Client: The target is a thioredoxin family protein from Enterococcus hirae.

Target sequence: MLHGLLSFTQLYGLYHVKDTLFVYVGRPTCPQCKEFEPILRKVLNNQHQSMGYYNTDHARKENEDKLEIMADSLGINSIPAIIKIVDGKVIDRIIGLKNEKAIEEFILNG

Starting binder: NEEEAIKAYTKKTFEEMIAVDGKVSKELLRRAHFVVANFSDEIRNDPELRRLHDEMMKKHGKAYEAHKAAVKNRKWNV

Here is the predicted structure of the unmutated complex.
Amino acid sequence: MLHGLLSFTQLYGLYHVKDTLFVYVGRPTCPQCKEFEPILRKVLNNQHQSMGYYNTDHARKENEDKLEIMADSLGINSIPAIIKIVDGKVIDRIIGLKNEKAIEEFILNG
Amino acid sequence: NEEEAIKAYTKKTFEEMIAVDGKVSKELLRRAHFVVANFSDEIRNDPELRRLHDEMMKKHGKAYEAHKAAVKNRKWNV
């Protein structure tokens, strides 16, 4: 399940000691995201998992400068992306359109 | 509460920056830039965070400003 826009505290996992969090970054208006999202939803459904969703269309409407700073904090300058966060620290990411196996390996090995 | 979590996260980030005696990693620079940009009110209103921010900038300010400039000049496809 993809859940809506995360707060900054939820995004960095400040409430979860030693927990691993994954965040999908994308926007409905992105052609590659439109292709990526059904694949991601299939993986999450098959694994009975949920994931946070940072919607950059929504974030841009609120404040474009903050969107760029947030993207930098996640170590990306393009979407779609999945970010791995452990104890409030970004430790890994995948960027761009990926197949089901690549997504599964990134999430499971995390 | 959320304000206390923000202050703790910001404090930890500044302390990690100050603890580095050499080159600061890109990941830590990203975190430092993020907290300064988003939590300026919390930093301004807390003497301890203000002191730590100043100490971080004294020790690693050149690396910090270089990173901030790189972000400003980057092309974004998000």

Consultant: Every structure and every effect on binding described here comes from computation, not experiment.

Client: Where does the candidate with p.Tyr9Gln and p.Trp76Leu belong: stronger binder, weaker binder, or no change?

Consultant: A far weaker binder, by prediction, so the starting design remains the baseline. In the binder's first helix, Tyr9 rests against target Tyr12, Leu14 and Gly88 and hydrogen-bonds to the Gly88 backbone; glutamine trades all this for target His16. In the binder's tail, Leu76 keeps target Glu68 and Asn77 but loses Ala71 and Asp72. Either substitution could contribute.

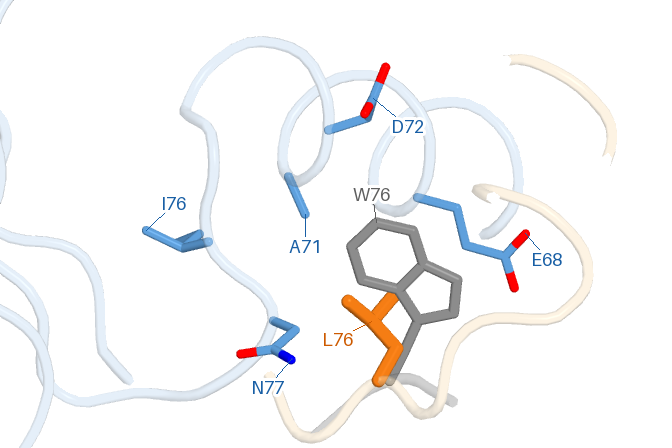
The p.Trp76Leu site, with the old side chain gray, the new one orange, and target residues including Glu68, Ala71, Asp72 and Asn77 blue. These views use one predicted model apiece and draw its polar contacts as dashes; the text goes by what most predictions agree on, which may be fewer bonds.

Client: Are p.Arg74Gln and p.Trp76Phe bad news for binding?

Consultant: No, they are predicted to be good news, and both enter the baseline. Binder position 74 gives up its salt bridge to target Asp72, while Phe76 keeps tryptophan's target partners Glu68, Ala71, Asp72 and Asn77. The smaller ring may fit more comfortably, but neither substitution can take sole credit.

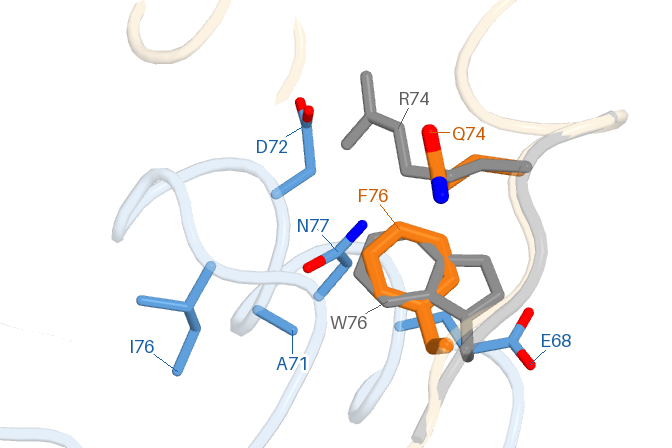
Substitutions p.Trp76Phe and p.Arg74Gln beside target Glu68, Ala71, Asp72 and Asn77.

Client: Do p.Glu2Lys and p.His67Thr make a better or a worse binder?

Consultant: A far worse one, as modelled, and both are dropped. In the baseline, binder Glu2 touches target Thr9 and makes a backbone hydrogen bond to Tyr15, while His67, in the binder's third helix, hydrogen-bonds to target Asp72. The candidate cannot be placed reliably on the target, so its contacts are unknown.

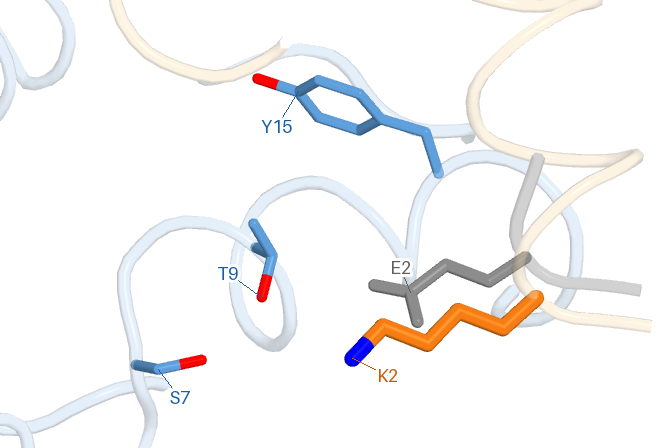
The p.Glu2Lys site with target Ser7, Thr9 and Tyr15.

Client: Do p.Asn1Thr and p.Phe76Tyr weaken binding?

Consultant: Yes, predicted binding falls sharply, so the baseline stands. Binder residue 1 only grazes target Tyr15 either way, and Tyr76 keeps phenylalanine's partners. The added hydroxyl might be costly to bury, but the contacts do not explain the drop.

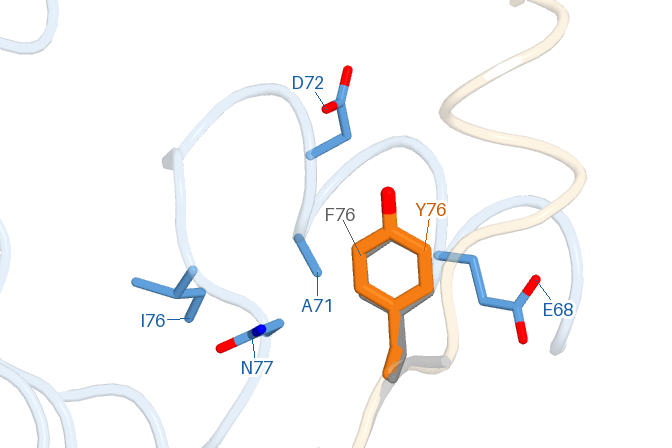
The p.Phe76Tyr site with target Glu68, Ala71, Asp72 and Asn77.

Client: Is the candidate with p.Phe34Leu and p.Phe76Leu better, worse, or the same as the baseline?

Consultant: About the same in the prediction, and it is not kept. In the binder's second helix, Leu34 retains target Phe8, Met70 and Ser73, exchanging Ile69 for Tyr12. Binder Leu76 loses target Ala71 and Asp72. Both leucines may be tolerated, or their effects may cancel.

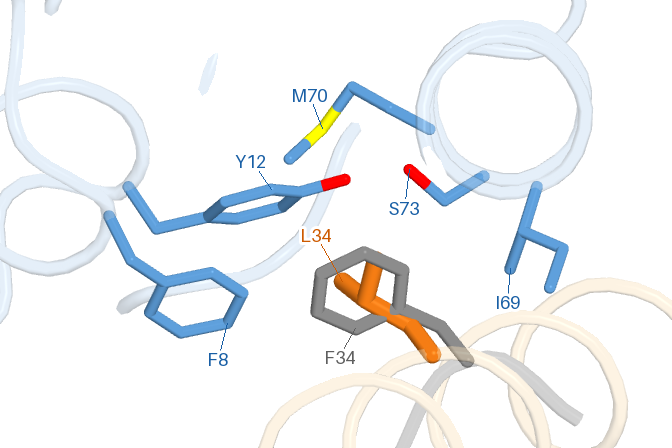
The p.Phe34Leu site among target Phe8, Tyr12, Ile69, Met70 and Ser73.

Client: Are p.Ala5Phe and p.Val78Met harmful or helpful?

Consultant: Neither, the computation suggests, so the baseline holds. Binder Phe5 settles against target Leu14 and Tyr15, which alanine only brushes. At the binder's tip, Met78 adds target Thr56, Ala71 and Ile76 to valine's contacts. More contact brings no evident advantage here.

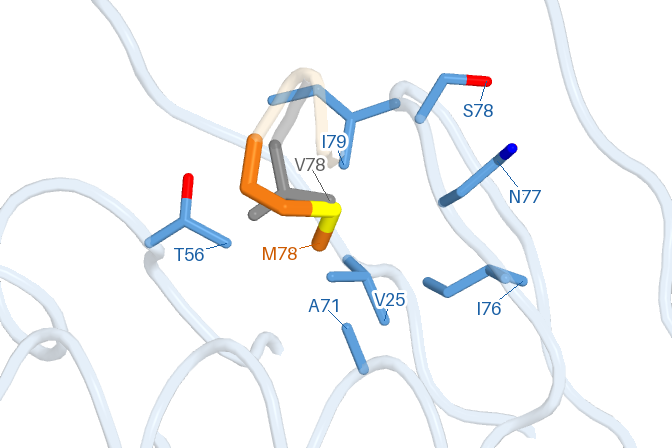
The p.Val78Met site with target Thr56, Ala71, Ile76 and Ile79.

Client: Which bin fits p.Lys12Arg with p.Phe76Met: stronger, weaker, or no change?

Consultant: Weaker predicted binding, and neither is kept. Binder Arg12 preserves lysine's salt bridge to target Asp87 and adds a hydrogen bond to its backbone. Binder Met76 keeps the ring's partners, while binder His33 loses target Ile69. A flexible chain may serve position 76 less well than a ring, though the pairing leaves that uncertain.

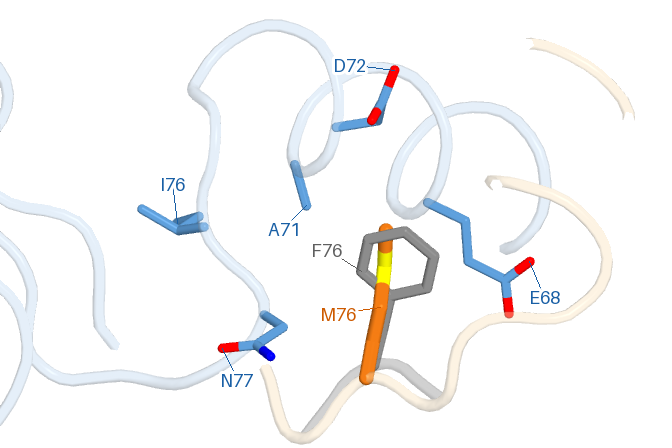
The p.Phe76Met site with target Glu68, Ala71, Asp72 and Asn77.

Client: Is p.Glu16Gly with p.Glu27Asp bad news?

Consultant: Yes, the prediction is worse, and the baseline stays. Binder Gly16 loses glutamate's salt bridge to target Lys89, whereas binder Asp27 still pairs with target Arg93. The lost charge pair is a plausible cause, as is glycine's tendency to loosen a helix.

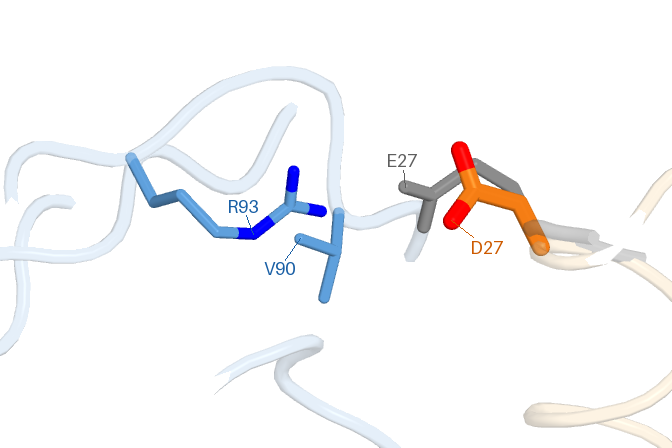
The p.Glu27Asp site with target Val90 and Arg93.

Client: Does the binder get better or worse with p.Tyr9Leu and p.Lys75Asp?

Consultant: Much worse, as computed, so both are discarded. Binder Leu9 reaches target Tyr12 but gives up tyrosine's contacts with target Phe8, Leu14 and Gly88, including the hydrogen bond. Binder residue 75 hardly meets target Asn77 in either form, which points toward position 9, although the charge reversal could matter.

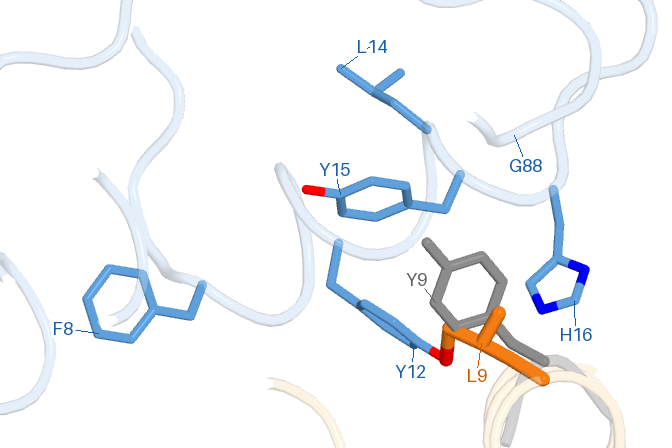
The p.Tyr9Leu site with target Phe8, Tyr12, Leu14 and Gly88.

Client: Is binding weakened by p.Tyr9Phe and p.Phe76Ala?

Consultant: Yes, a large loss is predicted, and neither carries forward. Binder Phe9 keeps tyrosine's packing but, lacking the hydroxyl, loses the hydrogen bond to target Gly88. Binder Ala76 gains a backbone hydrogen bond to target Glu68 yet packs only against Asn77. Both the missing hydroxyl and the missing ring may count.

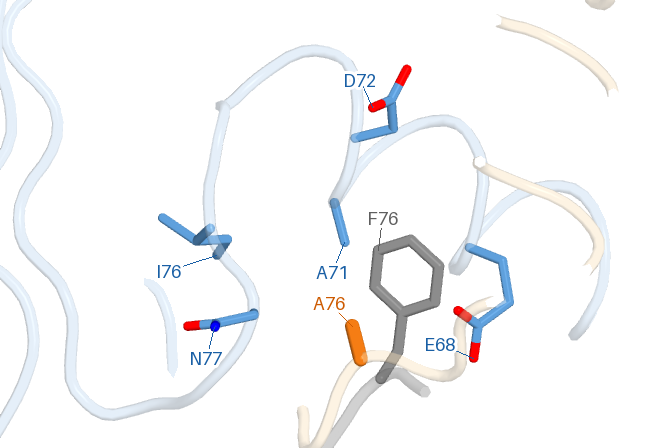
The p.Phe76Ala site with target Glu68, Ala71, Asp72 and Asn77.

Client: With p.Glu2His and p.Phe39Ile, is the candidate better, worse, or the same?

Consultant: Worse in the model, leaving the baseline unchanged. Binder His2 only skims target Thr9 and loses the backbone hydrogen bond to Tyr15. Binder Ile39 makes no lasting contact, where phenylalanine leans on target Phe8. Either loss could loosen the hold on this patch.

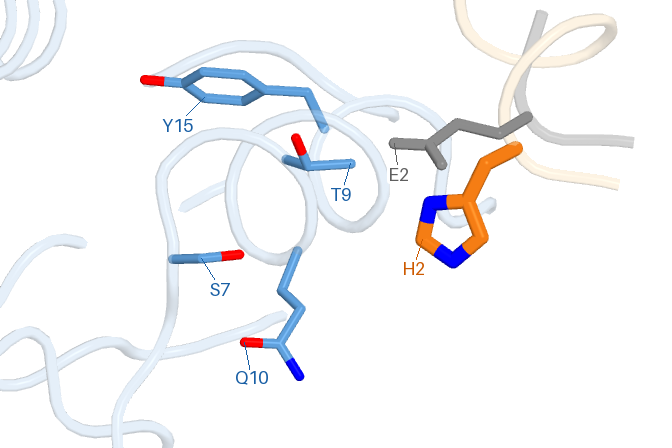
The p.Glu2His site with target Ser7, Thr9, Gln10 and Tyr15.

Client: Are p.Phe14Leu and p.Phe34Met harmful or helpful?

Consultant: Helpful, by prediction, and both join the baseline. Binder Met34 keeps target Phe8, Met70 and Ser73 and exchanges Ile69 for Tyr12. Its flexibility may suit this largely hydrophobic patch, but leucine reaches the same partners, so contacts alone do not explain the gain. Binder position 14 has no persistent target contact before or after and could act through the fold.

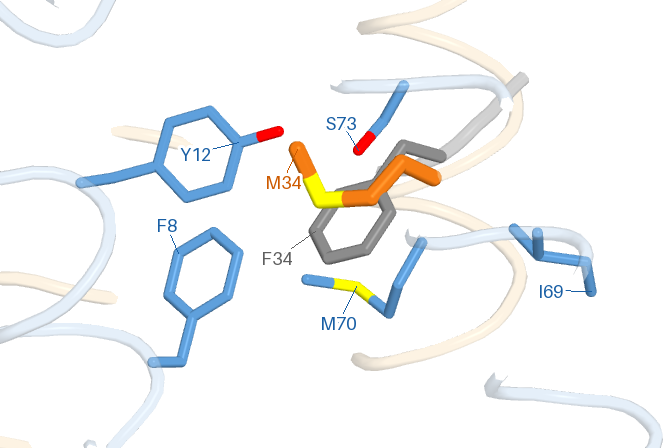
The p.Phe34Met site among target Phe8, Tyr12, Ile69, Met70 and Ser73.

Client: How do p.Asn1Asp and p.Glu27Lys sort: stronger, weaker, or no change?

Consultant: Far weaker, as predicted, and they are set aside. Binder residue 1 still just grazes target Tyr15. Binder Lys27 replaces the salt bridge to target Arg93 with a hydrogen bond to the Val90 backbone. A positive charge probably suits this strand region poorly, given target Lys89 and Arg93.

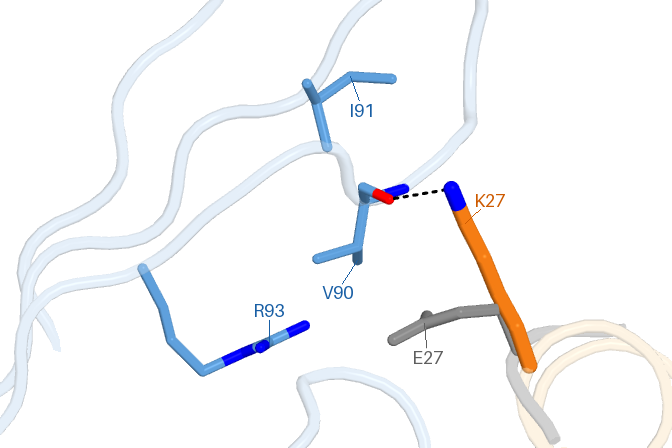
The p.Glu27Lys site with target Val90, Ile91 and Arg93.

Client: Are p.Tyr9Leu and p.Met34Ile bad news?

Consultant: Yes, very bad for predicted binding, so the baseline remains. Binder Ile34 keeps methionine's partners and adds target Ile69. However, binder Leu9 again abandons target Phe8, Leu14 and Gly88 for Tyr12, and binder Lys12 loses its salt bridge to target Asp87. Tyrosine's removal is the likelier cause.

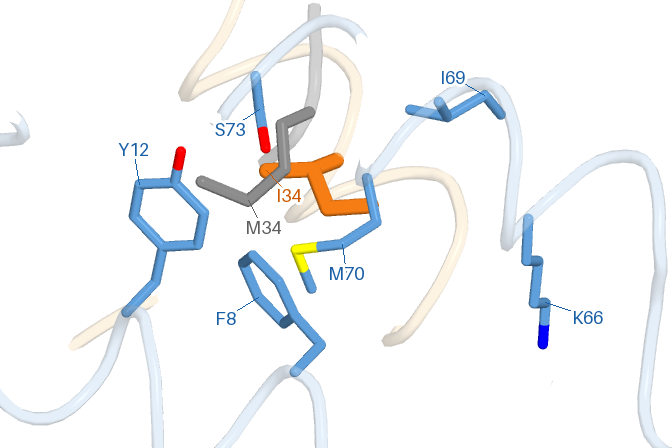
The p.Met34Ile site among target Phe8, Tyr12, Ile69, Met70 and Ser73.

Client: Do p.Tyr9Gln and p.Glu16Arg give a better or a worse binder?

Consultant: A far worse binder is expected, and neither stays. Binder Gln9 leaves tyrosine's site to hydrogen-bond with target His16. Binder Arg16 cannot replace glutamate's pairing with the positive target Lys89, and the bridge to target Asp87 also disappears. The first helix seems to lose several anchors together.

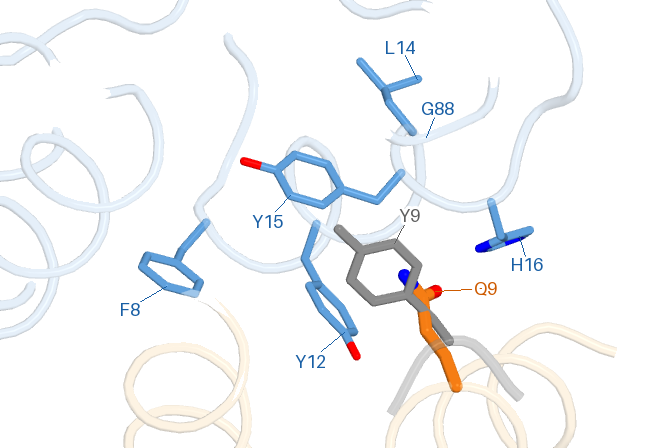
The p.Tyr9Gln site with target Phe8, Leu14, His16 and Gly88.

Client: Do p.Asn38Trp and p.His60Arg weaken binding?

Consultant: No, they strengthen predicted binding, and both enter the baseline. In the binder's second helix, Asn38 scarcely reaches target Lys66 and Met70. Tryptophan lies against both, adds target Phe8, and hydrogen-bonds to the Lys66 backbone. Binder position 60 makes no steady contact either way, so the large ring is the likelier contributor. The gain comes despite binder Glu27 losing its bridge to target Arg93.

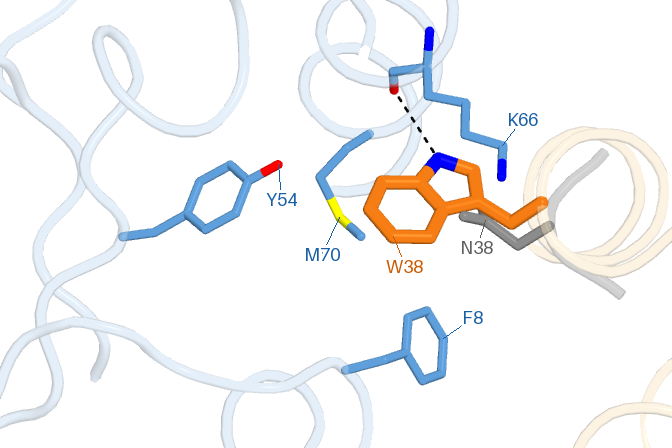
The p.Asn38Trp site with target Phe8, Tyr54, Lys66 and Met70.

Client: Is the candidate with p.Val71Phe and p.Asn77His better, worse, or the same?

Consultant: About the same, as modelled, and it is not adopted. Binder Phe71 adds target Glu68 and Ile69 to valine's contact with Asp72. Binder His77 preserves the backbone-to-backbone hydrogen bonds with target Asn77 and Ile79, which may explain why another side chain is tolerated.

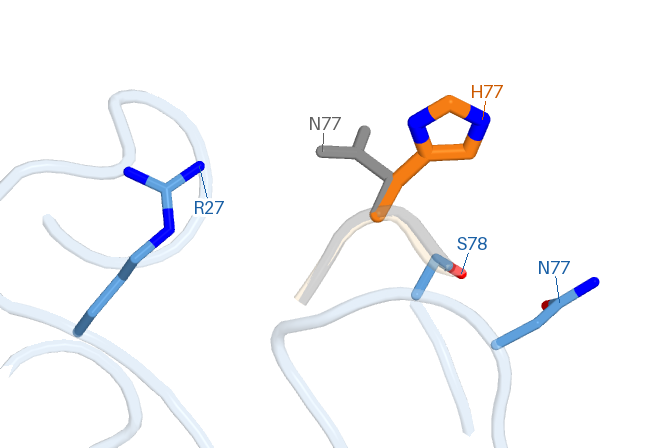
The binder's p.Asn77His site with target Arg27, Asn77 and Ser78.

Client: Which design comes out best overall?

Consultant: The one carrying p.Phe14Leu, p.Phe34Met, p.Asn38Trp, p.His60Arg, p.Arg74Gln and p.Trp76Phe, which is predicted to bind far better than the start.

Its sequence: NEEEAIKAYTKKTLEEMIAVDGKVSKELLRRAHMVVAWFSDEIRNDPELRRLHDEMMKKRGKAYEAHKAAVKNQKFNV

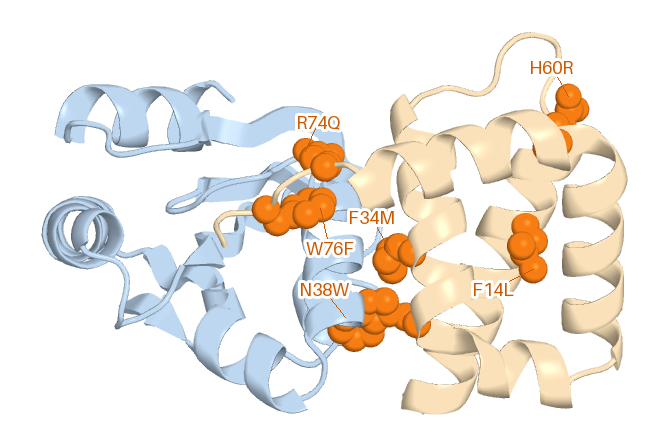
The whole complex, with the target pale blue, the binder pale orange, and side chains that differ from the start as orange spheres.

Client: What does this target want from a binder?

Consultant: Because substitutions come in pairs, preferences at single positions are inferences. The predictions favor tyrosine at binder position 9, combining a ring against target Phe8 and Leu14 with a hydrogen bond to Gly88. They favor hydrophobic binder Met34, Trp38 and Phe39 around target Phe8 and the helix bearing Ile69 and Met70. In the binder's tail, they favor Phe76 against target Ala71 and Asp72, followed by backbone pairing with target Asn77 and Ile79. Glutamates at binder positions 16 and 27 suit the region of target Lys89 and Arg93.

They argue against replacing binder Tyr9, putting positive charges at 16 or 27, or using alanine, methionine or tyrosine at 76. Candidates that replace binder Glu2 along with Phe39 or His67 also fare poorly, and extra bulk at 5, 71 or 78 brings no predicted gain.